Scientist: A histidine on an open strand edge marks this site on a HicB family antitoxin from Cyanophyceae.

The target is: MTLIANYVKRYSYLVEYSTEDEAYLARCVELGIVAHGETQEEALAAIKTATKVHLQMLKEDSEPLPEPLSLQRFSGKLNLRMSPEKHREIVLRAKALGVSINYYINSRL

The starting minibinder is: SRREELIKKYERFSRKFKKKGQRIVLGLLIRKSTGEIVFVINKNPKTPKIPKKFSDKYSIPFFAFLLLQ

Here is the predicted structure of the unmutated complex.
Amino acid sequence: MTLIANYVKRYSYLVEYSTEDEAYLARCVELGIVAHGETQEEALAAIKTATKVHLQMLKEDSEPLPEPLSLQRFSGKLNLRMSPEKHREIVLRAKALGVSINYYINSRL
Amino acid sequence: SRREELIKKYERFSRKFKKKGQRIVLGLLIRKSTGEIVFVINKNPKTPKIPKKFSDKYSIPFFAFLLLQ
């Protein structure tokens, strides 16, 4: 099994029906690329094919392959920046509810 | 733009396999309303056309029929 094949099978894919296109669209989350199919199965096969080609292109250009999200570790800590107006809103709403800013943000996700 | 750079990379990469007589599997489309890149499987490698239902919603900077191995 090739290096690229291991990446393709571990990437995250989202499949949805598009009423505008009257067809299924599949997206590779890690790469941000999209493929079309007449069925869910065809769209999934198409995005995996497109993903393989994209990774071959990155390898040929000596670029790193994006790490699958499923293999990454997340601390749960992040630095968040926002507009001063949104910051004020979050502070106000959290105080009105008697909860922490962290709790308020998490409840609204 | 980042999407324009990516399209150029696909075009350059696809040309490497054009000379080898390999199968053509993918087409690349650009949605006019958003600029989003959408791939399609070319089920008829002898007549590589976009599906007619997409012709008014997508622009085609080129058909990139990339080889799979």
């Amino acid at each position: 099994m090739t290096l690229i094949a291991n990446y393709v099978k571990r990437y995250s894919y989202l499949v949805e029906y598009s009423t505008e296109d009257e067809a299924y669209l599949a997206r590779c989350v890690e790469l941000g690329i999209v493929a079309h199919g007449e069925t869910q199965e065809e769209a999934l096969a198409a995005i995996k094919t497109a993903t393989k080609v994209h990774l071959q292109m990155l390898k040929e250009d000596s670029e790193p392959l994006p790490e699958p999200l499923s293999l990454q570790r997340f601390s749960g800590k992040l630095n968040l920046r926002m507009s001063p107006e949104k910051h004020r809103e979050i502070v106000l709403r959290a105080k009105a509810l008697g909860v922490s800013i962290n709790y308020y943000i998490n409840s609204r996700l | 733009s980042r999407r324009e750079e990516l399209i150029k990379k696909y075009e350059r990469f696809s040309r490497k396999f054009k000379k080898k007589g390999q199968r053509i599997v993918l087409g690349l489309l650009i949605r006019k309303s958003t600029g989003e890149i959408v791939f399609v499987i070319n089920k008829n490698p002898k007549t590589p056309k976009i599906p007619k239902k997409f012709s008014d919603k997508y622009s085609i900077p080129f058909f990139a029929f990339l080889l799979l191995q």

How should I read the results?

Colleague: Every structure and binding verdict is a prediction from a modelled interface, not a measurement. Each mutant is built on, and compared with, the best design so far: the incumbent.

Scientist: What does F13H/I24V/F39Q do to the binder?

Colleague: Predicted affinity falls. In the binder's second strand, Q39 keeps the backbone hydrogen bonds to target V34 and H36 but loses phenylalanine's packing against I33 and A50, probably a poor trade in a nonpolar patch. In the first helix, H13 exchanges target V53 and Q56 for a hydrogen bond to D61. Position 24 has no lasting contact either way.

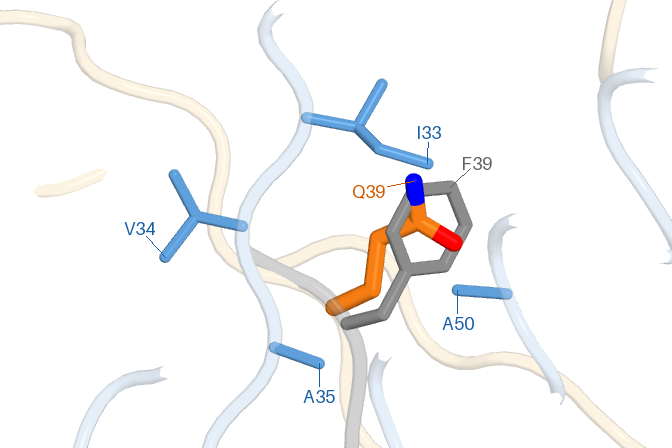
F39Q, with the old side chain gray, the new one orange, and target I33, V34, A35 and A50 blue. The close-ups each come from a single predicted structure, whose polar contacts are dashed; the text follows the consensus of the predictions, so the two can differ.

Scientist: And V38I/F39Q/L68N?

Colleague: The modelled interface deteriorates sharply. Binder I38 and Q39 both lose target A35, and Q39 loses its backbone bond to target H36, suggesting looser strand pairing. Position 68 stays out of contact.

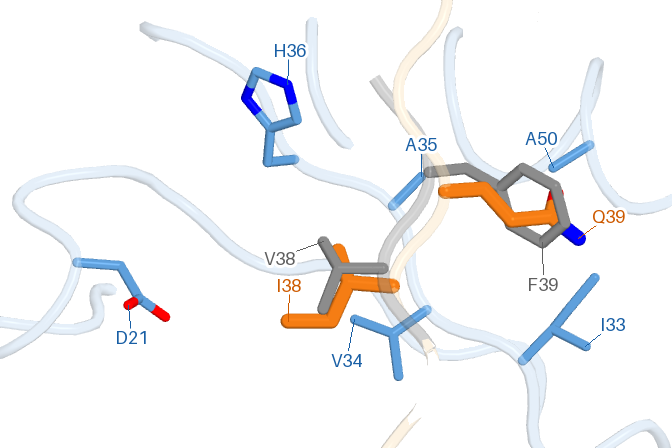
F39Q and V38I beside target I33, V34, A35 and H36.

Scientist: What about F13Y/L26I/P61F?

Colleague: It is expected to reduce affinity. Binder Y13 loses target V53 and E60, while I26, in the first strand, loses target T49 and A50. Both may thin the cover over the target helix. Loop position 61 remains unengaged.

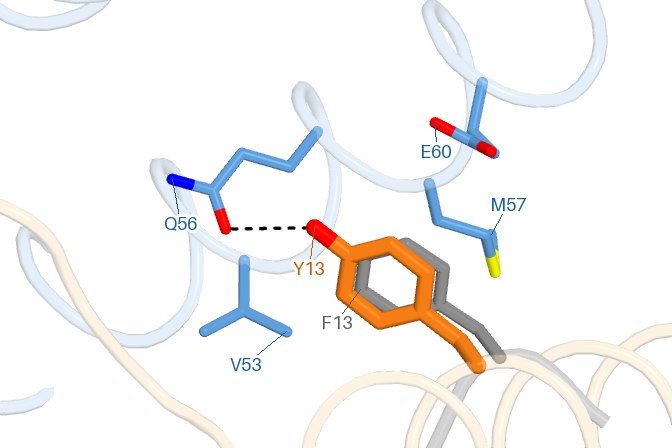
F13Y with target V53, Q56, M57 and E60.

Scientist: How does V38F/F54R/K57L fare?

Colleague: Predicted affinity falls steeply. The bulkier F38 reaches target L25 but leaves A35, and the pose shifts. In the binder's second helix, R54 loses the aromatic packing against target D21 and H36, and L57 loses the bond to target E20.

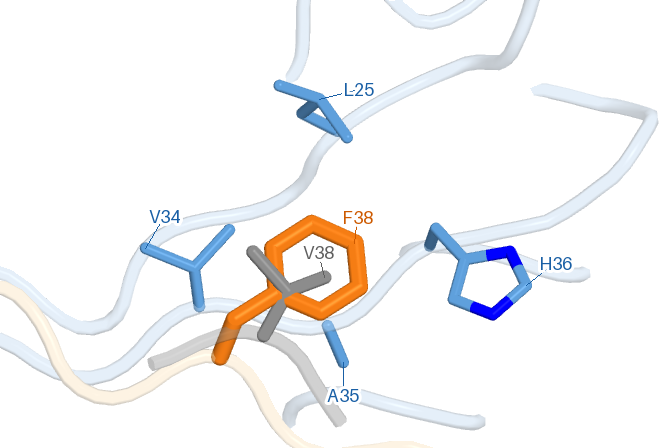
V38F near target L25, V34, A35 and H36.

Scientist: And Y10Q/K16E/K43Q?

Colleague: It is predicted to impair binding severely. The binder cannot be placed reliably, so only the old contacts offer clues. Y10 hydrogen-bonds to target H54 and rests against M57, while the loop lysines pair with target E60 and E42. A glutamate at 16 might repel E60.

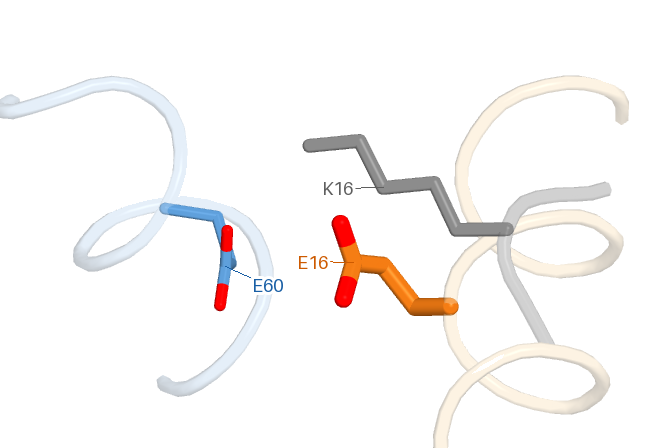
K16E, overlaid on the earlier design's pose, beside target E60.

Scientist: What of Y10K/K16Y/F54Y?

Colleague: This mutant is predicted to be very harmful, and its pose is uncertain too. It removes the ring facing target H54 and M57 and the charge facing E60, and alters the ring beside H36. Any of these could be responsible.

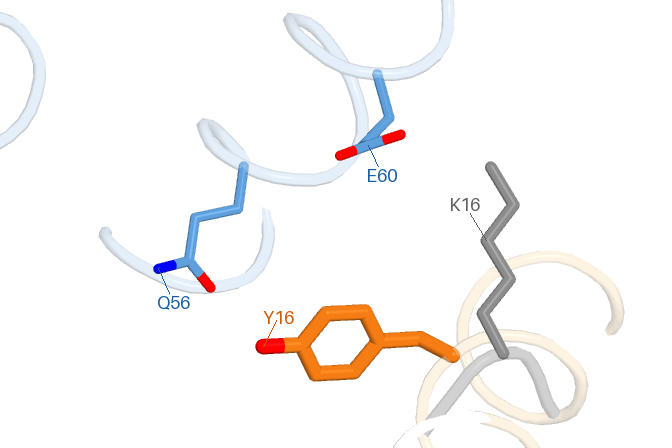
K16Y, overlaid on the earlier design's pose, near target Q56 and E60.

Scientist: And K9P/E36Y/L66I?

Colleague: The modelled interface deteriorates badly, leaving no dependable pose. Proline may disrupt the first helix, and the charges that pair with target E63 and R27 disappear. The original L66 only grazes target V53.

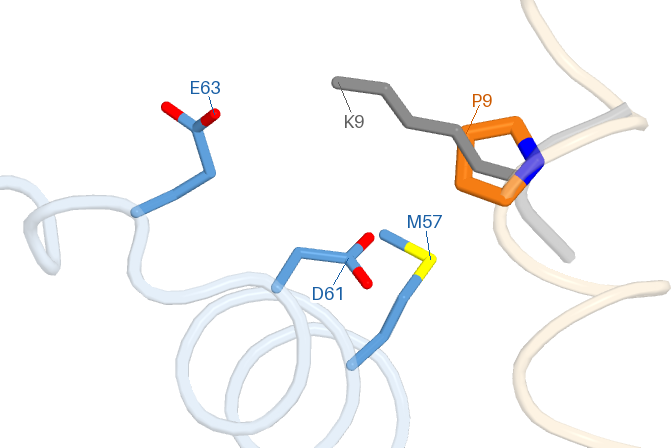
K9P with target M57, D61 and E63.

Scientist: What happens with F13H/L26I/K53R?

Colleague: Predicted affinity rises, making this the incumbent. H13 gives up target V53 and Q56 but hydrogen-bonds to E60 and D61. R53 keeps lysine's salt bridge to target E38 and adds bonds to the backbone of D21 and E22, as arginine's branched tip allows. Binder R2 also gains bonds to the backbone of target L31 and G32. These gains apparently outweigh I26 losing contact and binder K16 losing its salt bridge, though no substitution earns credit alone.

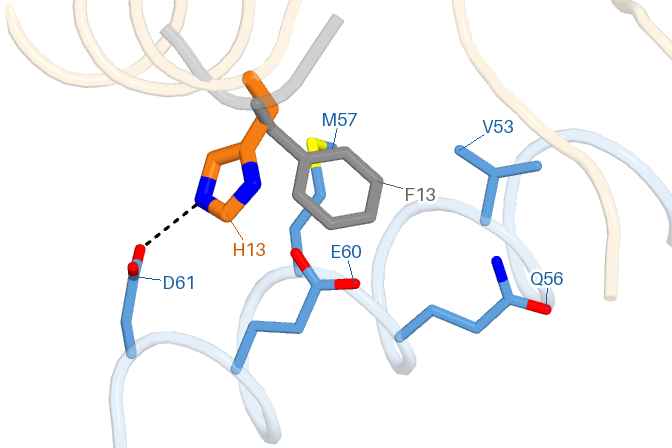
F13H beside target V53, Q56, M57, E60 and D61.

Scientist: From there, what does K9V/F39L/I41M do?

Colleague: It is expected to reduce affinity greatly. V9 cannot keep lysine's salt bridges to target D61 and E63, and binder R2 loses its bonds. L39 preserves the strand pairing but no longer reaches target A50. M41 adds target T49, evidently too little compensation.

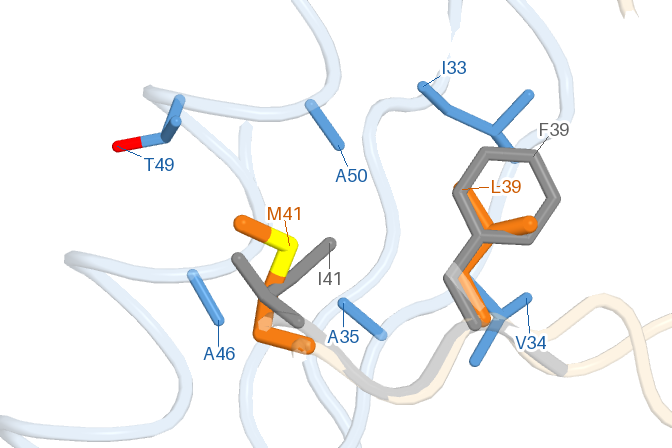
F39L and I41M among target I33, A35, A46, T49 and A50.

Scientist: And E36Q/P51N/Y58K?

Colleague: Predicted affinity falls a long way, and the binder's placement becomes unclear. Neutralizing E36 removes its salt bridge to target R27, and Y58K removes the tyrosine bonded to target D21. P51 merely brushes target E38, but may stiffen its own loop.

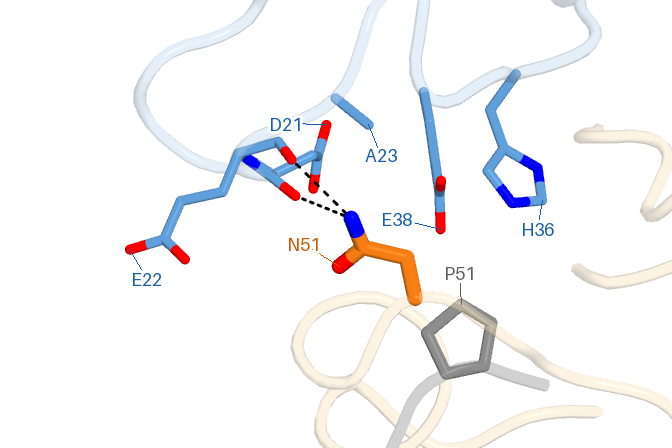
P51N near target D21, E22, A23, H36 and E38.

Scientist: How about F17Y/V40S/I41V?

Colleague: The modelled interface improves, and this mutant takes over as incumbent. S40 stays against target H36, the strand-edge histidine, and adds a hydrogen bond that valine's side chain cannot make. V41 touches target T49 as well as A46, and binder I26 now meets target A50. Position 17 has no stable contact before or after. Smaller side chains may seat this strand better.

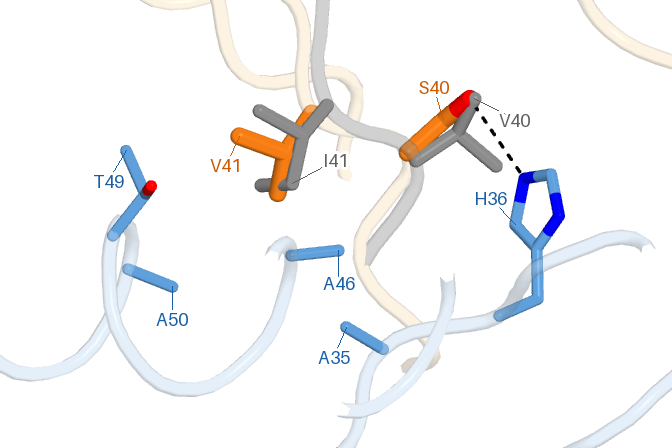
I41V and V40S with target H36, A46, T49 and A50.

Scientist: And Y10S/V41I/K43E?

Colleague: It is predicted to impair binding. S10 loses target H54 and hardly reaches M57, while E43 draws back from target T49. I41 gains target A50, so the missing tyrosine is a plausible cause, although binder I24 also loses its packing.

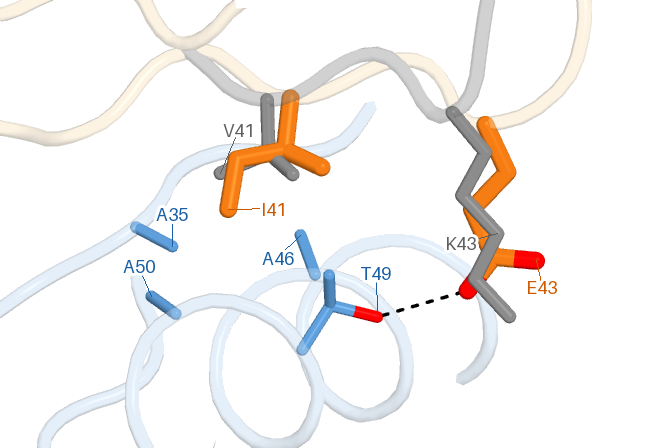
V41I and K43E beside target A35, A46, T49 and A50.

Scientist: What comes of R2I/F54H/K57E?

Colleague: The modelled interface deteriorates greatly. I2 loses target L31 and G32, H54 loses target D21, A23 and H36, and E57 loses target E20, perhaps through repulsion. Binder R53 also lets go of target E38, suggesting that the second helix loosens.

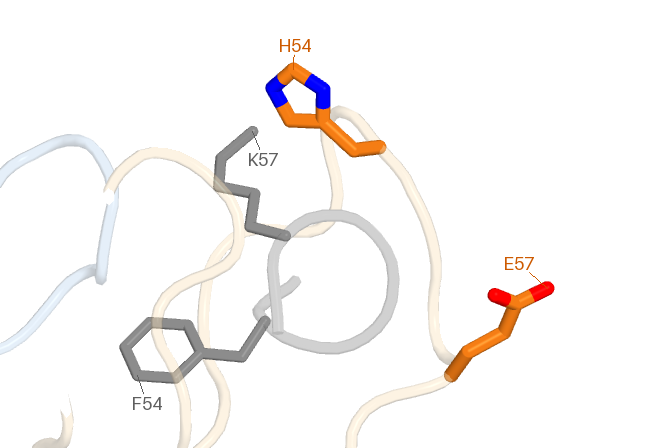
F54H and K57E, with the old binder overlaid on the new pose.

Scientist: And R2N/L6R/L68G?

Colleague: It is predicted to be harmful. R6 takes over R2's bonds to target L31 and G32 from one helical turn along. But G68, in the third strand, lacks leucine's packing against target K52 and V53, which may explain the decline.

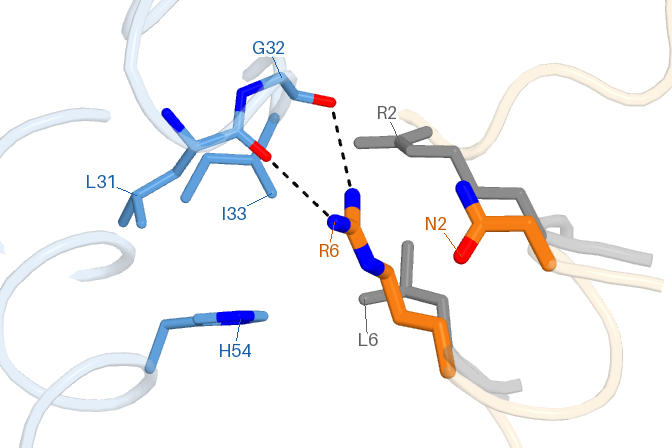
L6R and R2N near target L31, G32, I33 and H54.

Scientist: What about Y17E/S33E/L67K?

Colleague: Predicted affinity is about level, so the incumbent stays. Position 17 remains unengaged, and K67 keeps the bond to target Q56, which uses the binder's backbone. E33 puts a like charge near target E20 without evident net cost.

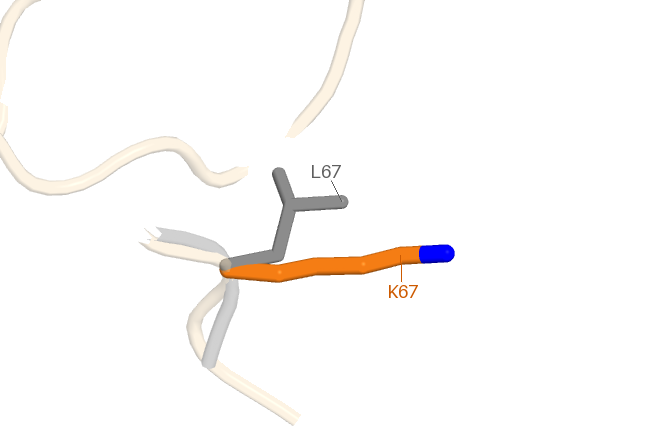
L67K in the binder, with no target residue close enough to draw.

Scientist: And K43E/L68N/Q69N?

Colleague: It is predicted to be harmless, but is not carried forward. E43 hydrogen-bonds to target T49, N68 swaps packing for a bond to target K52, and N69 makes backbone bonds with target K52 and Q56. Polar contacts seem to offset the lost leucine.

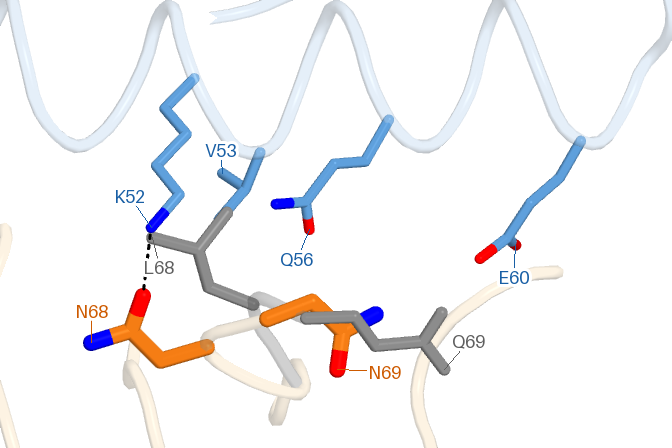
L68N and Q69N with target K52, V53, Q56 and E60.

Scientist: How does S40H/K43M/L68E compare?

Colleague: Predicted affinity falls. H40 keeps serine's bond and packing with target H36, so those contacts do not explain it. M43 and E68 scarcely reach target T49 and K52, this time without replacement hydrogen bonds.

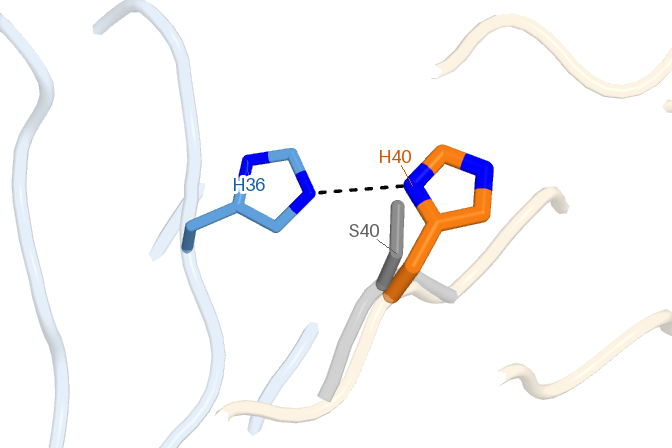
S40H beside target H36.

Scientist: And H13F/V38I/R53K?

Colleague: It is expected to reduce affinity markedly. F13 regains target V53 and Q56, and I38 adds target L25. However, histidine's bonds to target E60 and D61 vanish, K53 loses target D21 and E38, and binder R2 detaches. Extra packing apparently cannot replace these polar contacts.

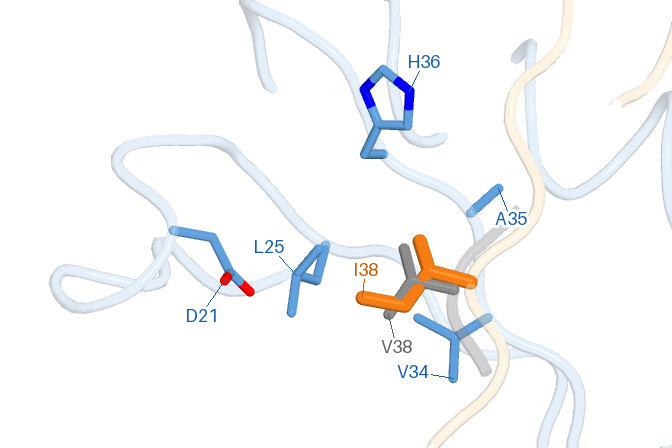
V38I among target L25, V34, A35 and H36.

Scientist: Which design comes out best?

Colleague: The one carrying F13H/F17Y/L26I/V40S/I41V/K53R, predicted to bind far better than the start, with a confidently modelled interface.

Its sequence is: SRREELIKKYERHSRKYKKKGQRIVIGLLIRKSTGEIVFSVNKNPKTPKIPKRFSDKYSIPFFAFLLLQ

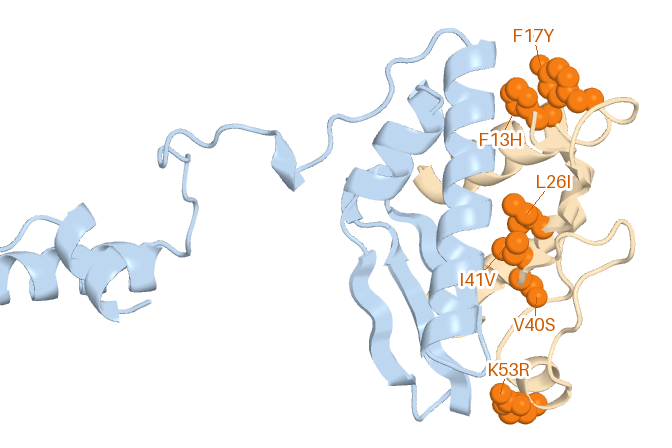
The final complex, with the target pale blue, the binder pale orange, and side chains that differ from the start as orange spheres.

Scientist: So what does this target want from a binder?

Colleague: Substitutions come in groups here, so individual preferences are inferences. The predictions favor a strand paired with target V34 and H36, with binder F39 covering the nonpolar patch of target I33, A35 and A50. Around it they favor small side chains: V38, a hydrogen-bonding S40 and V41.

Along the target helix, they favor binder Y10 against target H54 and M57, with binder K9, R12 and H13 offering charges or hydrogen bonds to target E60, D61 and E63. Binder R2 reaches a nearby loop's backbone. At the acidic patch of target E20, D21, E22 and E38, they favor binder R53 and K57 alongside aromatic F54 and Y58. Binder E36 complements target R27.

Binder positions 17, 33 and 67 look tolerant, as do 43 and 68 when hydrogen bonds replace lost packing. The predictions argue against proline in the first helix, extra bulk at 38, replacing the aromatics at 10, 39 and 54, and trading the polar contacts at 13 and 53 for more hydrophobic surface.